Designing a minibinder for a helix-turn-helix regulator

The target is a helix-turn-helix transcriptional regulator from Alphaproteobacteria: MTGSIKKHASQCLVAHGLDIFGDRWTLLVLRDMILYGKRRYGEFLEAEEAIATNVLADRLKRLAAEGLVTVSKDPDNRRSNIYTLTDKGLSLMPVIFEIMKWSAQYCDLNERRRKLIARLTAEPDTVMAEIRAREAANENPAETAARLHLLPR

The starting binder has 66 residues: MDSVFDFLEELEPDERRAFYRLAAADPAEARRIWRERYEERHGRAAADLSVNTFLYLVIFYYMFLD

Modelled complex:
């Protein structure tokens, strides 16, 4: 039985995982946190899929309840929260990557998406380490930009 | 999202390097320049992005797409 799940004891591990993250909006929030480093409610609302405010609030609450994110107060605006991936939340990076790789087999890819998929395929551990380092630095994006010097690779 | 990436891709390499430095030093100004030039070039509104989300996308492009 997975953690805090109140459902009947399922023997299917796929069903247990889906009870936690098997939802369109949950996966899109995780995508934005993992790929882009989004942490603020308003940042999640900017996604092109246009998640409704009540749905977003509910999904962030569920992510916190399942231990995938922690919630803290924004030091720059104490009326707002910061949502930060936990180690458990970060462990879903391969799930997000496999969705992307599967989709790439059946979609027309522009050059940018081809480069991304090629990198996820060739060096997934390096990509995951870079994302974990970003999260461990606990920086706003301006601090990240300054640290990286944003020089061409 | 594509409006930031399209803009970055359309810059010549030296211009893109200069733009990255600007984004790191003055993100609000970089965002303003992106919106103006994208809208001028494409004849339509750029995505309405906060400074933070704009920077997240610039960083993502730099790290994974450039």
């Amino acid at each position: 039985m997975t953690g805090s799940i109140k459902k009947h004891a399922s023997q299917c591990l796929v069903a247990h995982g889906l009870d936690i993250f098997g939802d369109r909006w949950t996966l899109l929030v995780l995508r934005d946190m993992i790929l882009y480093g989004k942490r603020r409610y308003g940042e999640f609302l900017e996604a092109e899929e246009a998640i409704a405010t009540n749905v977003l609030a509910d999904r962030l609450k569920r992510l916190a309840a399942e231990g995938l994110v922690t919630v803290s107060k924004d030091p720059d605006n104490r009326r707002s929260n910061i949502y930060t991936l936990t180690d458990k939340g970060l462990s879903l990076m391969p799930v997000i990557f496999e969705i992307m790789k599967w989709s790439a087999q059946y979609c027309d890819l522009n050059e940018r998406r081809r480069k991304l998929i090629a990198r996820l395929t060739a060096e997934p551990d390096t990509v995951m380490a870079e994302i974990r380092a970003r999260e461990a630095a606990n920086e706003n994006p301006a601090e990240t930009a300054a640290r990286l010097h944003l020089l061409p690779r | 999202m594509d409006s930031v990436f399209d803009f970055l891709e359309e810059l010549e390499p030296d211009e893109r390097r200069a733009f990255y430095r600007l984004a790191a030093a003055d993100p609000a100004e970089a965002r303003r320049i992106w919106r103006e030039r994208y809208e001028e070039r494409h004849g339509r509104a750029a995505a309405d992005l906060s400074v933070n989300t704009f920077l997240y996308l610039v960083i993502f492009y730099y790290m994974f797409l450039d």

The binder's fourth helix lies across a largely nonpolar stretch of the target that includes Leu35, Tyr36, Pro141, Ala145 and Leu148. Target Glu43 and Glu46 accept hydrogen bonds near the start of that helix, while target Arg112 meets acidic side chains on the binder's first helix. All structures and outcomes here are computed, and none has been measured. Each candidate is built from the best design so far, called the template, and compared with it.

Candidate 1. D2Q/T53N/L65R replaces two binder residues that touch target Arg112, plus a threonine that hydrogen bonds to target Glu46. The set is expected to lower affinity. Asn53 keeps the hydrogen bond, but Gln2 loses a salt bridge and Arg65 finds no steady partner, so a looser hold on Arg112 may be responsible.

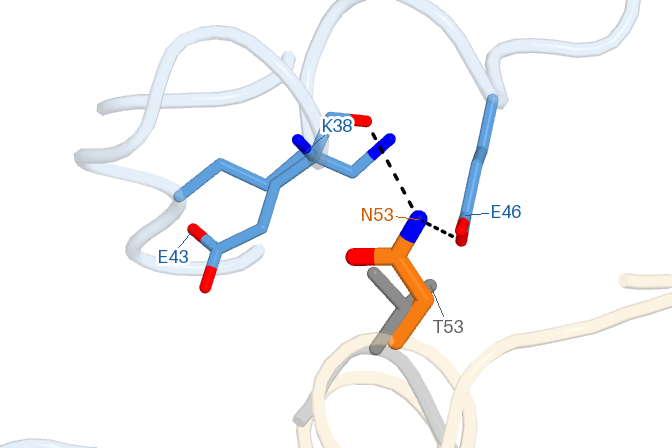
T53N beside target Lys38, Glu43 and Glu46, with the old side chain in gray, the new one in orange and target residues in blue. Here and below, any dashes link polar atoms that lie close in one sampled model; the text counts only contacts that most of the models share.

Candidate 2. M63L changes a methionine that rests on target Leu148 and bonds through its backbone to target Arg119. I'd call it a predicted loser. Leu63 keeps both interactions and also reaches target Glu130, so the contacts don't explain the drop.

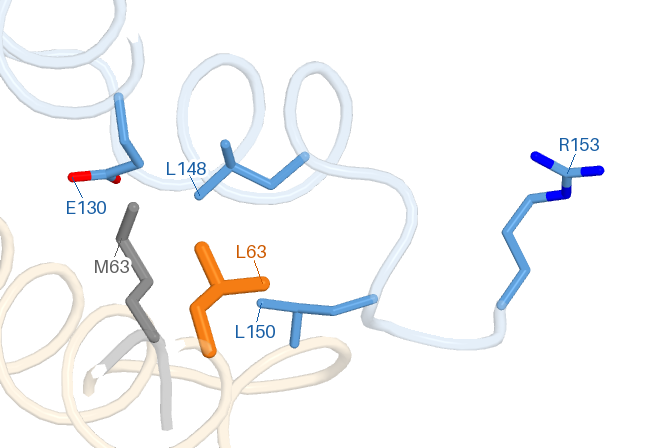
M63L with target Glu130, Leu148 and Leu150.

Candidate 3. N52E puts an acid where asparagine hydrogen bonds to target Glu43 and touches Pro141. The prediction: a worse binder. Glu52 forms a salt bridge with target Arg40, but the binder shifts and its second helix loses contact with target Leu150 and Pro152, which may outweigh the gain.

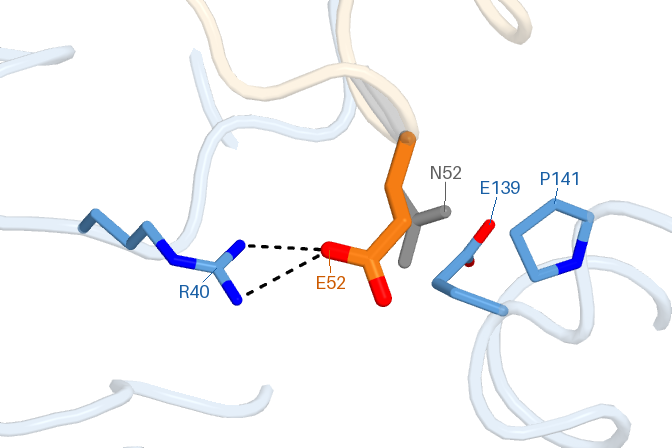
N52E near target Arg40, Glu139 and Pro141, with the old binder laid onto the new pose.

Candidate 4. Y56F/Y62R/M63P replaces tyrosines that hydrogen bond to the target backbone at Gly37 and Leu151, along with the methionine on target Leu148. The predicted change in binding is a large decrease. No reliable bound arrangement emerges. Proline may disrupt the helix, though its effect can't be separated from the others.

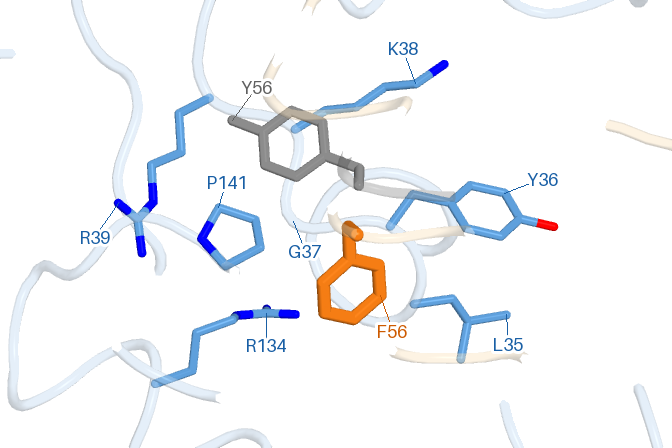
Y56F among target Tyr36, Gly37, Lys38 and Pro141.

Candidate 5. L49Y/Y56R/L57Y changes a leucine that grazes target Glu46, the tyrosine bonded to target Gly37 and Glu43, and a leucine against target Tyr36. Together they are expected to raise affinity, and this becomes the template. Arg56 keeps the Gly37 bond and makes a salt bridge with Glu43, while Tyr49 and Tyr57 hydrogen bond to target Glu48 and Lys38, respectively. Any of these polar links could contribute.

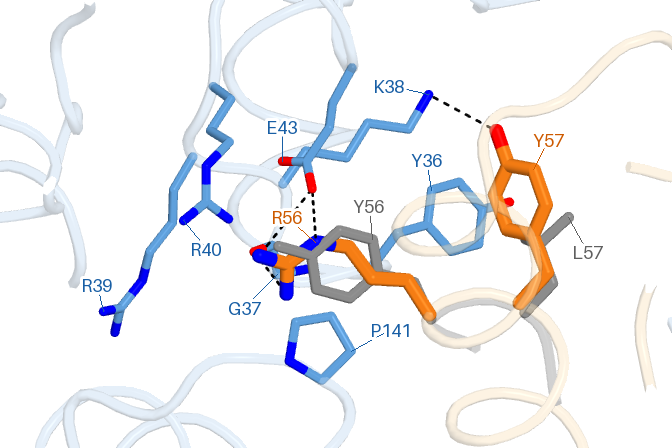
Y56R and L57Y with target Tyr36, Gly37, Lys38 and Glu43.

Candidate 6. Y20D/F60I/Y62I replaces three binder rings. Tyr20 has no steady contact here, Phe60 sits against target Leu35, Tyr36 and Leu116, and Tyr62 meets target Leu148 and Leu151. I'd call this a heavy loser in predicted binding. The binder's placement becomes uncertain, perhaps because isoleucines cover less nonpolar surface.

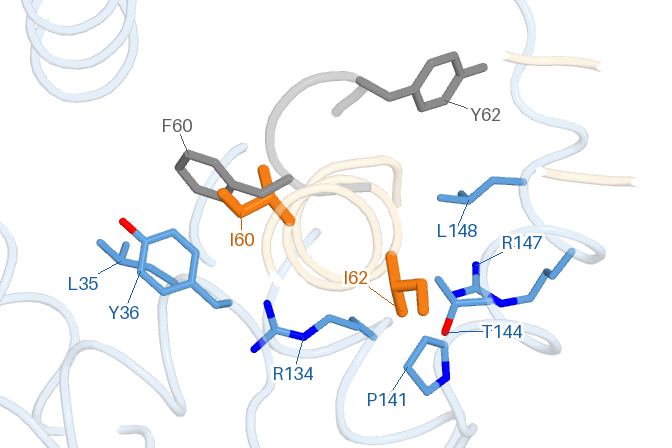
Y62I and F60I near target Leu35, Tyr36 and Leu148, with the variant laid onto the template's pose.

Candidate 7. E39G/R56F/Y62R changes a third-helix glutamate with no steady target partner, the arginine paired with target Glu43, and the tyrosine on target Leu148. The forecast: a much worse binder. Phe56 occupies the same spot without the salt bridge or hydrogen bond, and Arg62 touches target Leu150 but drops the Leu151 bond. Those losses may matter, and glycine may also destabilize its helix.

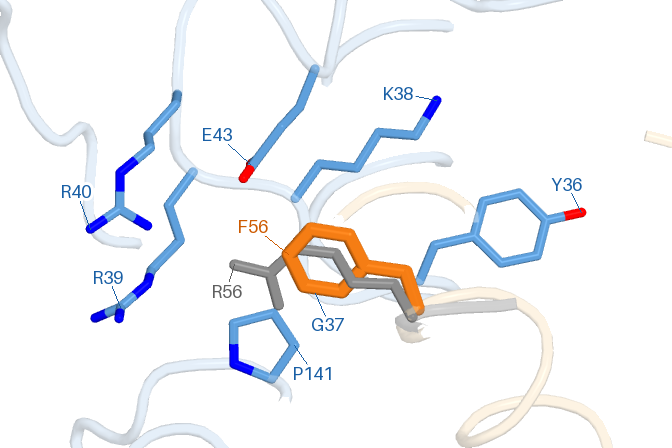
R56F beside target Gly37, Arg40 and Glu43.

Candidate 8. T53N/R56K/F60Y makes conservative swaps at the residues facing target Glu46, Glu43 and Leu35, respectively. Computed binding falls sharply. Lys56 keeps the salt bridge but lacks the bond to target Gly37, Tyr60 loses target Leu116, and binder Ser50 lets go of Glu46. Preserving charge and ring shape is apparently not enough.

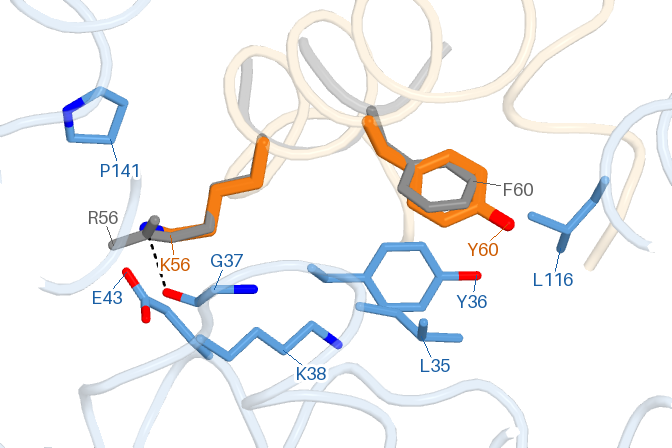
R56K and F60Y with target Leu35, Gly37, Glu43 and Leu116.

Candidate 9. E9W/N52E/L55F alters an acid paired with target Arg112 and two residues lying on target Pro141. It is expected to lower affinity greatly. There is no dependable pose to inspect, but a lost charge pair or crowding by the larger rings is plausible.

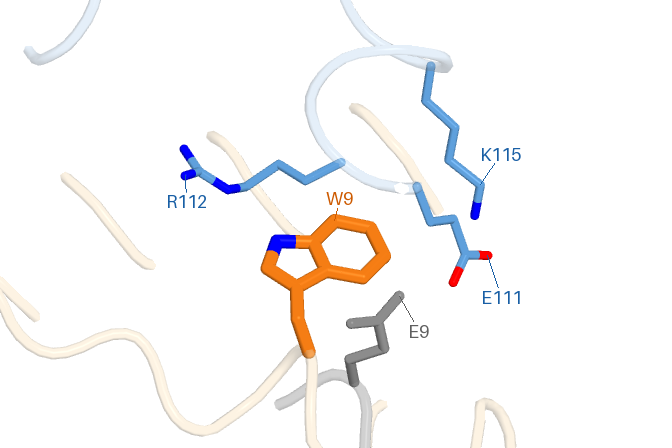
E9W near target Glu111, Arg112 and Lys115.

Candidate 10. F64Y adds a hydroxyl to a ring that rests against target Glu130. I'd call it a predicted winner, and it joins the template. Tyr64 hydrogen bonds to Glu130 and touches target Val127. Giving that carboxylate a polar partner probably explains the gain, even though binder Tyr49 loses its bond to target Glu48.

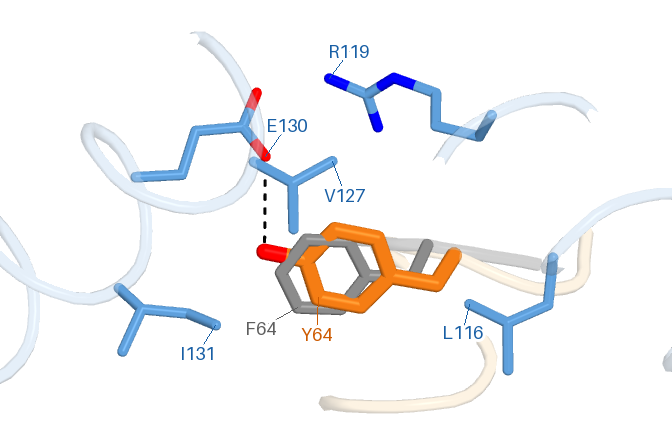
F64Y with target Arg119, Val127 and Glu130.

Candidate 11. M1P/E9D/N52E changes the methionine touching target Tyr36 and Glu48, an acid paired with target Arg112, and the asparagine on target Pro141. The prediction: a better binder, and all three changes carry forward. Pro1 stays on Tyr36, Asp9 keeps the salt bridge, and Glu52 pairs with target Arg40 despite the like charge of nearby Glu43. N52E alone lost in candidate 3, so either its companions compensate or the newer template, with Arg56 nearby, suits it better.

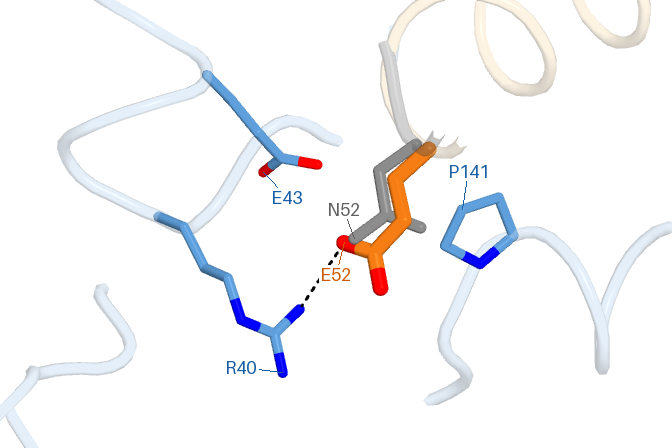
N52E beside target Arg40, Glu43 and Pro141.

Candidate 12. Y20I/I59L/Y62K replaces two tyrosines on target Leu150 and an isoleucine against target Pro141, Thr144 and Ala145. Modelled binding is about the same, so the template stays. Ile20 and Leu59 keep their predecessors' partners, while Lys62 retains only Leu150. New hydrogen bonds elsewhere, including one from binder Arg21 to the backbone of target His149, may offset the loss of Tyr62.

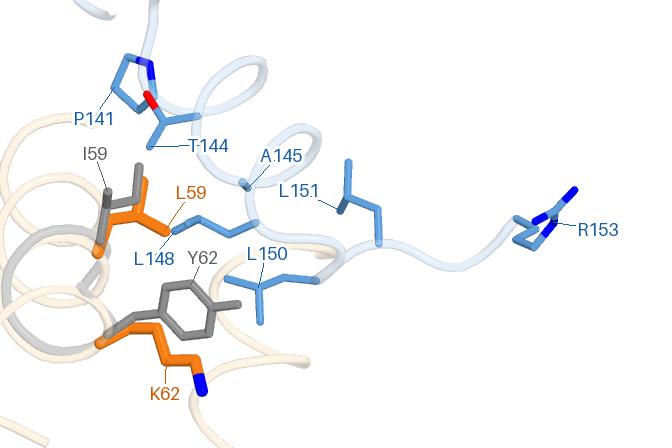
I59L and Y62K with target Thr144, Ala145, Leu148 and Leu150.

Candidate 13. E52K/R56G/F60V changes the partners of target Arg40 and Glu43, plus the ring on target Leu35, Tyr36 and Leu116. The set is expected to lower affinity substantially. Lys52 pairs with Glu43 but sits near positive Arg40, Gly56 hardly reaches the target, and Val60 keeps only Tyr36. The middle of the interface is probably left underfilled.

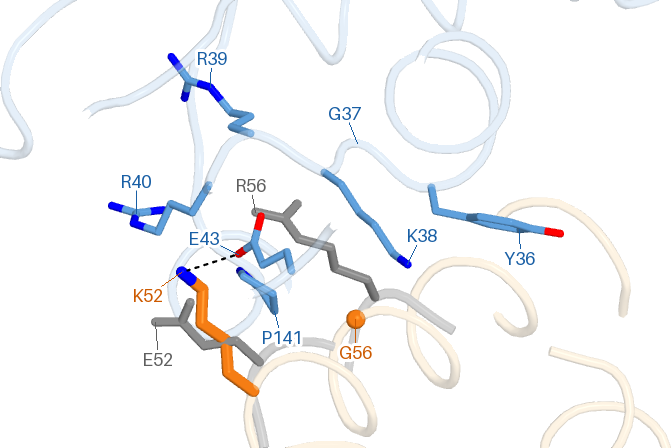
R56G and E52K near target Gly37, Arg40 and Glu43.

Candidate 14. D2E/L55D/Y57A changes an acid bridging target Arg112 and Arg113, a leucine on target Pro141, Ala142 and Ala145, and the tyrosine on target Tyr36 and Lys38. I'd call it a predicted loser by a wide margin. Glu2 keeps both bridges, but Asp55 loses the alanines and Ala57 has no lasting contact, making lost packing the likelier cause.

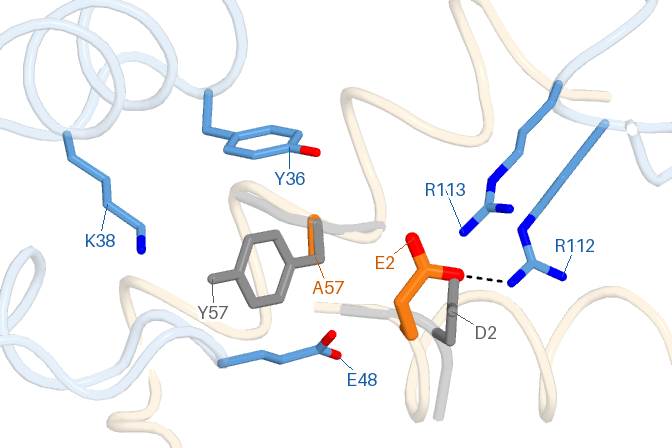
D2E and Y57A with target Tyr36, Lys38, Arg112 and Arg113.

Candidate 15. P1R/T53K/F60L replaces two residues touching target Tyr36 and the threonine bonded to target Glu46. The computed verdict: a far worse binder. The complex is too uncertain to read contacts from. Lysine may be too long to mimic threonine, and leucine may fill the ring's space poorly.

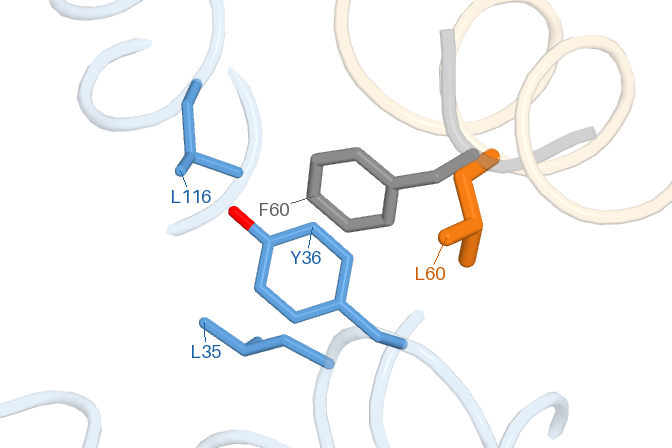
F60L with target Leu35, Tyr36 and Leu116.

Candidate 16. P1D/I59F/Y62N alters the proline on target Tyr36 and two residues lining the target stretch from Pro141 to Leu151. Predicted binding shows a large decrease. Asp1 turns to target Glu48, Phe59 trades target Pro141 and Ala145 for Leu148, and Asn62 holds only Leu148. A poorer fit along that stretch could be the reason.

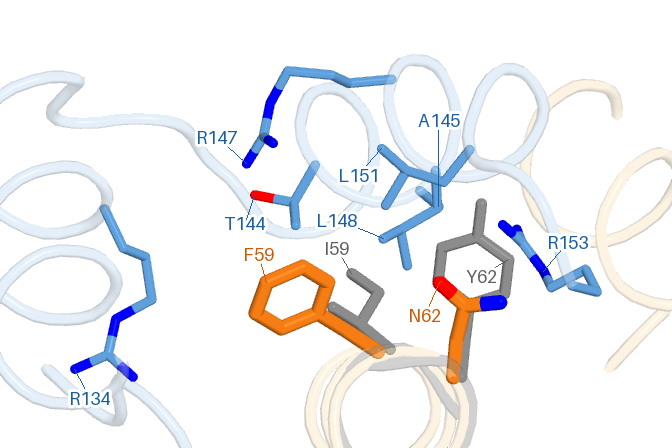
I59F and Y62N beside target Thr144, Ala145, Leu148 and Leu151.

Candidate 17. S50R/R56V/Y57W replaces residues that hydrogen bond to target Glu46, Gly37 and Lys38, respectively. It is expected to weaken binding severely. No trustworthy pose results, though valine cannot reproduce arginine's polar contacts, which may be part of the cause.

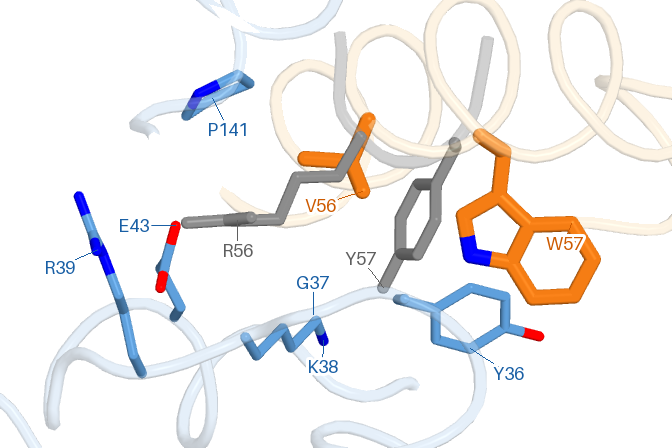
R56V and Y57W near target Gly37, Lys38 and Glu43, with the variant laid onto the template's pose.

Candidate 18. P1M/R56F/Y62L changes the proline on target Tyr36, the arginine bonded to target Gly37 and Glu43, and the tyrosine bonded to target Leu151. I'd call it a big loser for predicted affinity. Met1 bonds through its backbone to target Glu48, but Phe56 and Leu62 offer only packing, and binder Glu52 loses its bridge to target Arg40. The missing polar links are a likely cost.

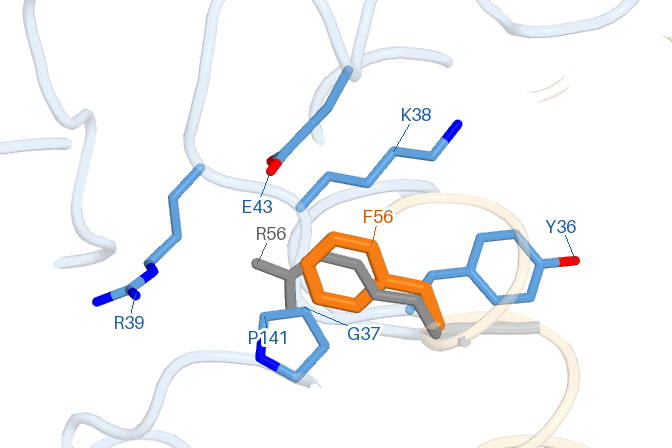
R56F among target Tyr36, Gly37, Glu43 and Pro141.

The best design is candidate 11, which carries M1P/E9D/L49Y/N52E/Y56R/L57Y/F64Y and is predicted to bind far better than the start: PDSVFDFLDELEPDERRAFYRLAAADPAEARRIWRERYEERHGRAAADYSVETFLRYVIFYYMYLD

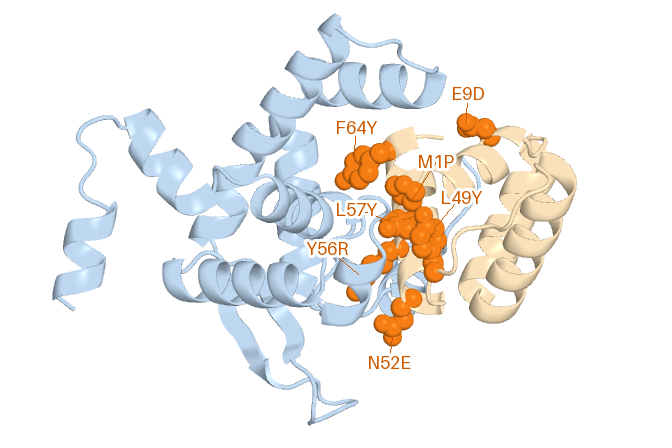
The final complex, with the target in pale blue, the binder in pale orange and side chains that differ from the start as orange spheres.

The predictions favor a fourth helix that combines nonpolar packing with well-placed polar groups. Binder Leu55 and Ile59 cover the target around Pro141 and Ala145, and Phe60 fits against target Leu35, Tyr36 and Leu116. Position 56 appears to want a side chain that reaches both the target's Gly37 backbone and Glu43, as arginine and the original tyrosine do. Tyrosines at 57 and 64 supply packing and a hydrogen bond together, though only the gain at 64 is isolated. Around this core, the favored design keeps acids at 2, 6 and 9 facing target Arg112, and small hydroxyl side chains at 50 and 53 for target Glu46.

The predictions argue against leucine at 63 and, with the caution that these changes come in groups, against replacing Phe60, putting glycine or a nonpolar residue at 56, or stripping the packing from 55 and 57. Glutamate at 52 is no sure gain despite its salt bridge. Tyr62 is the safer choice at its position, although lysine there leaves predicted binding intact in one combination.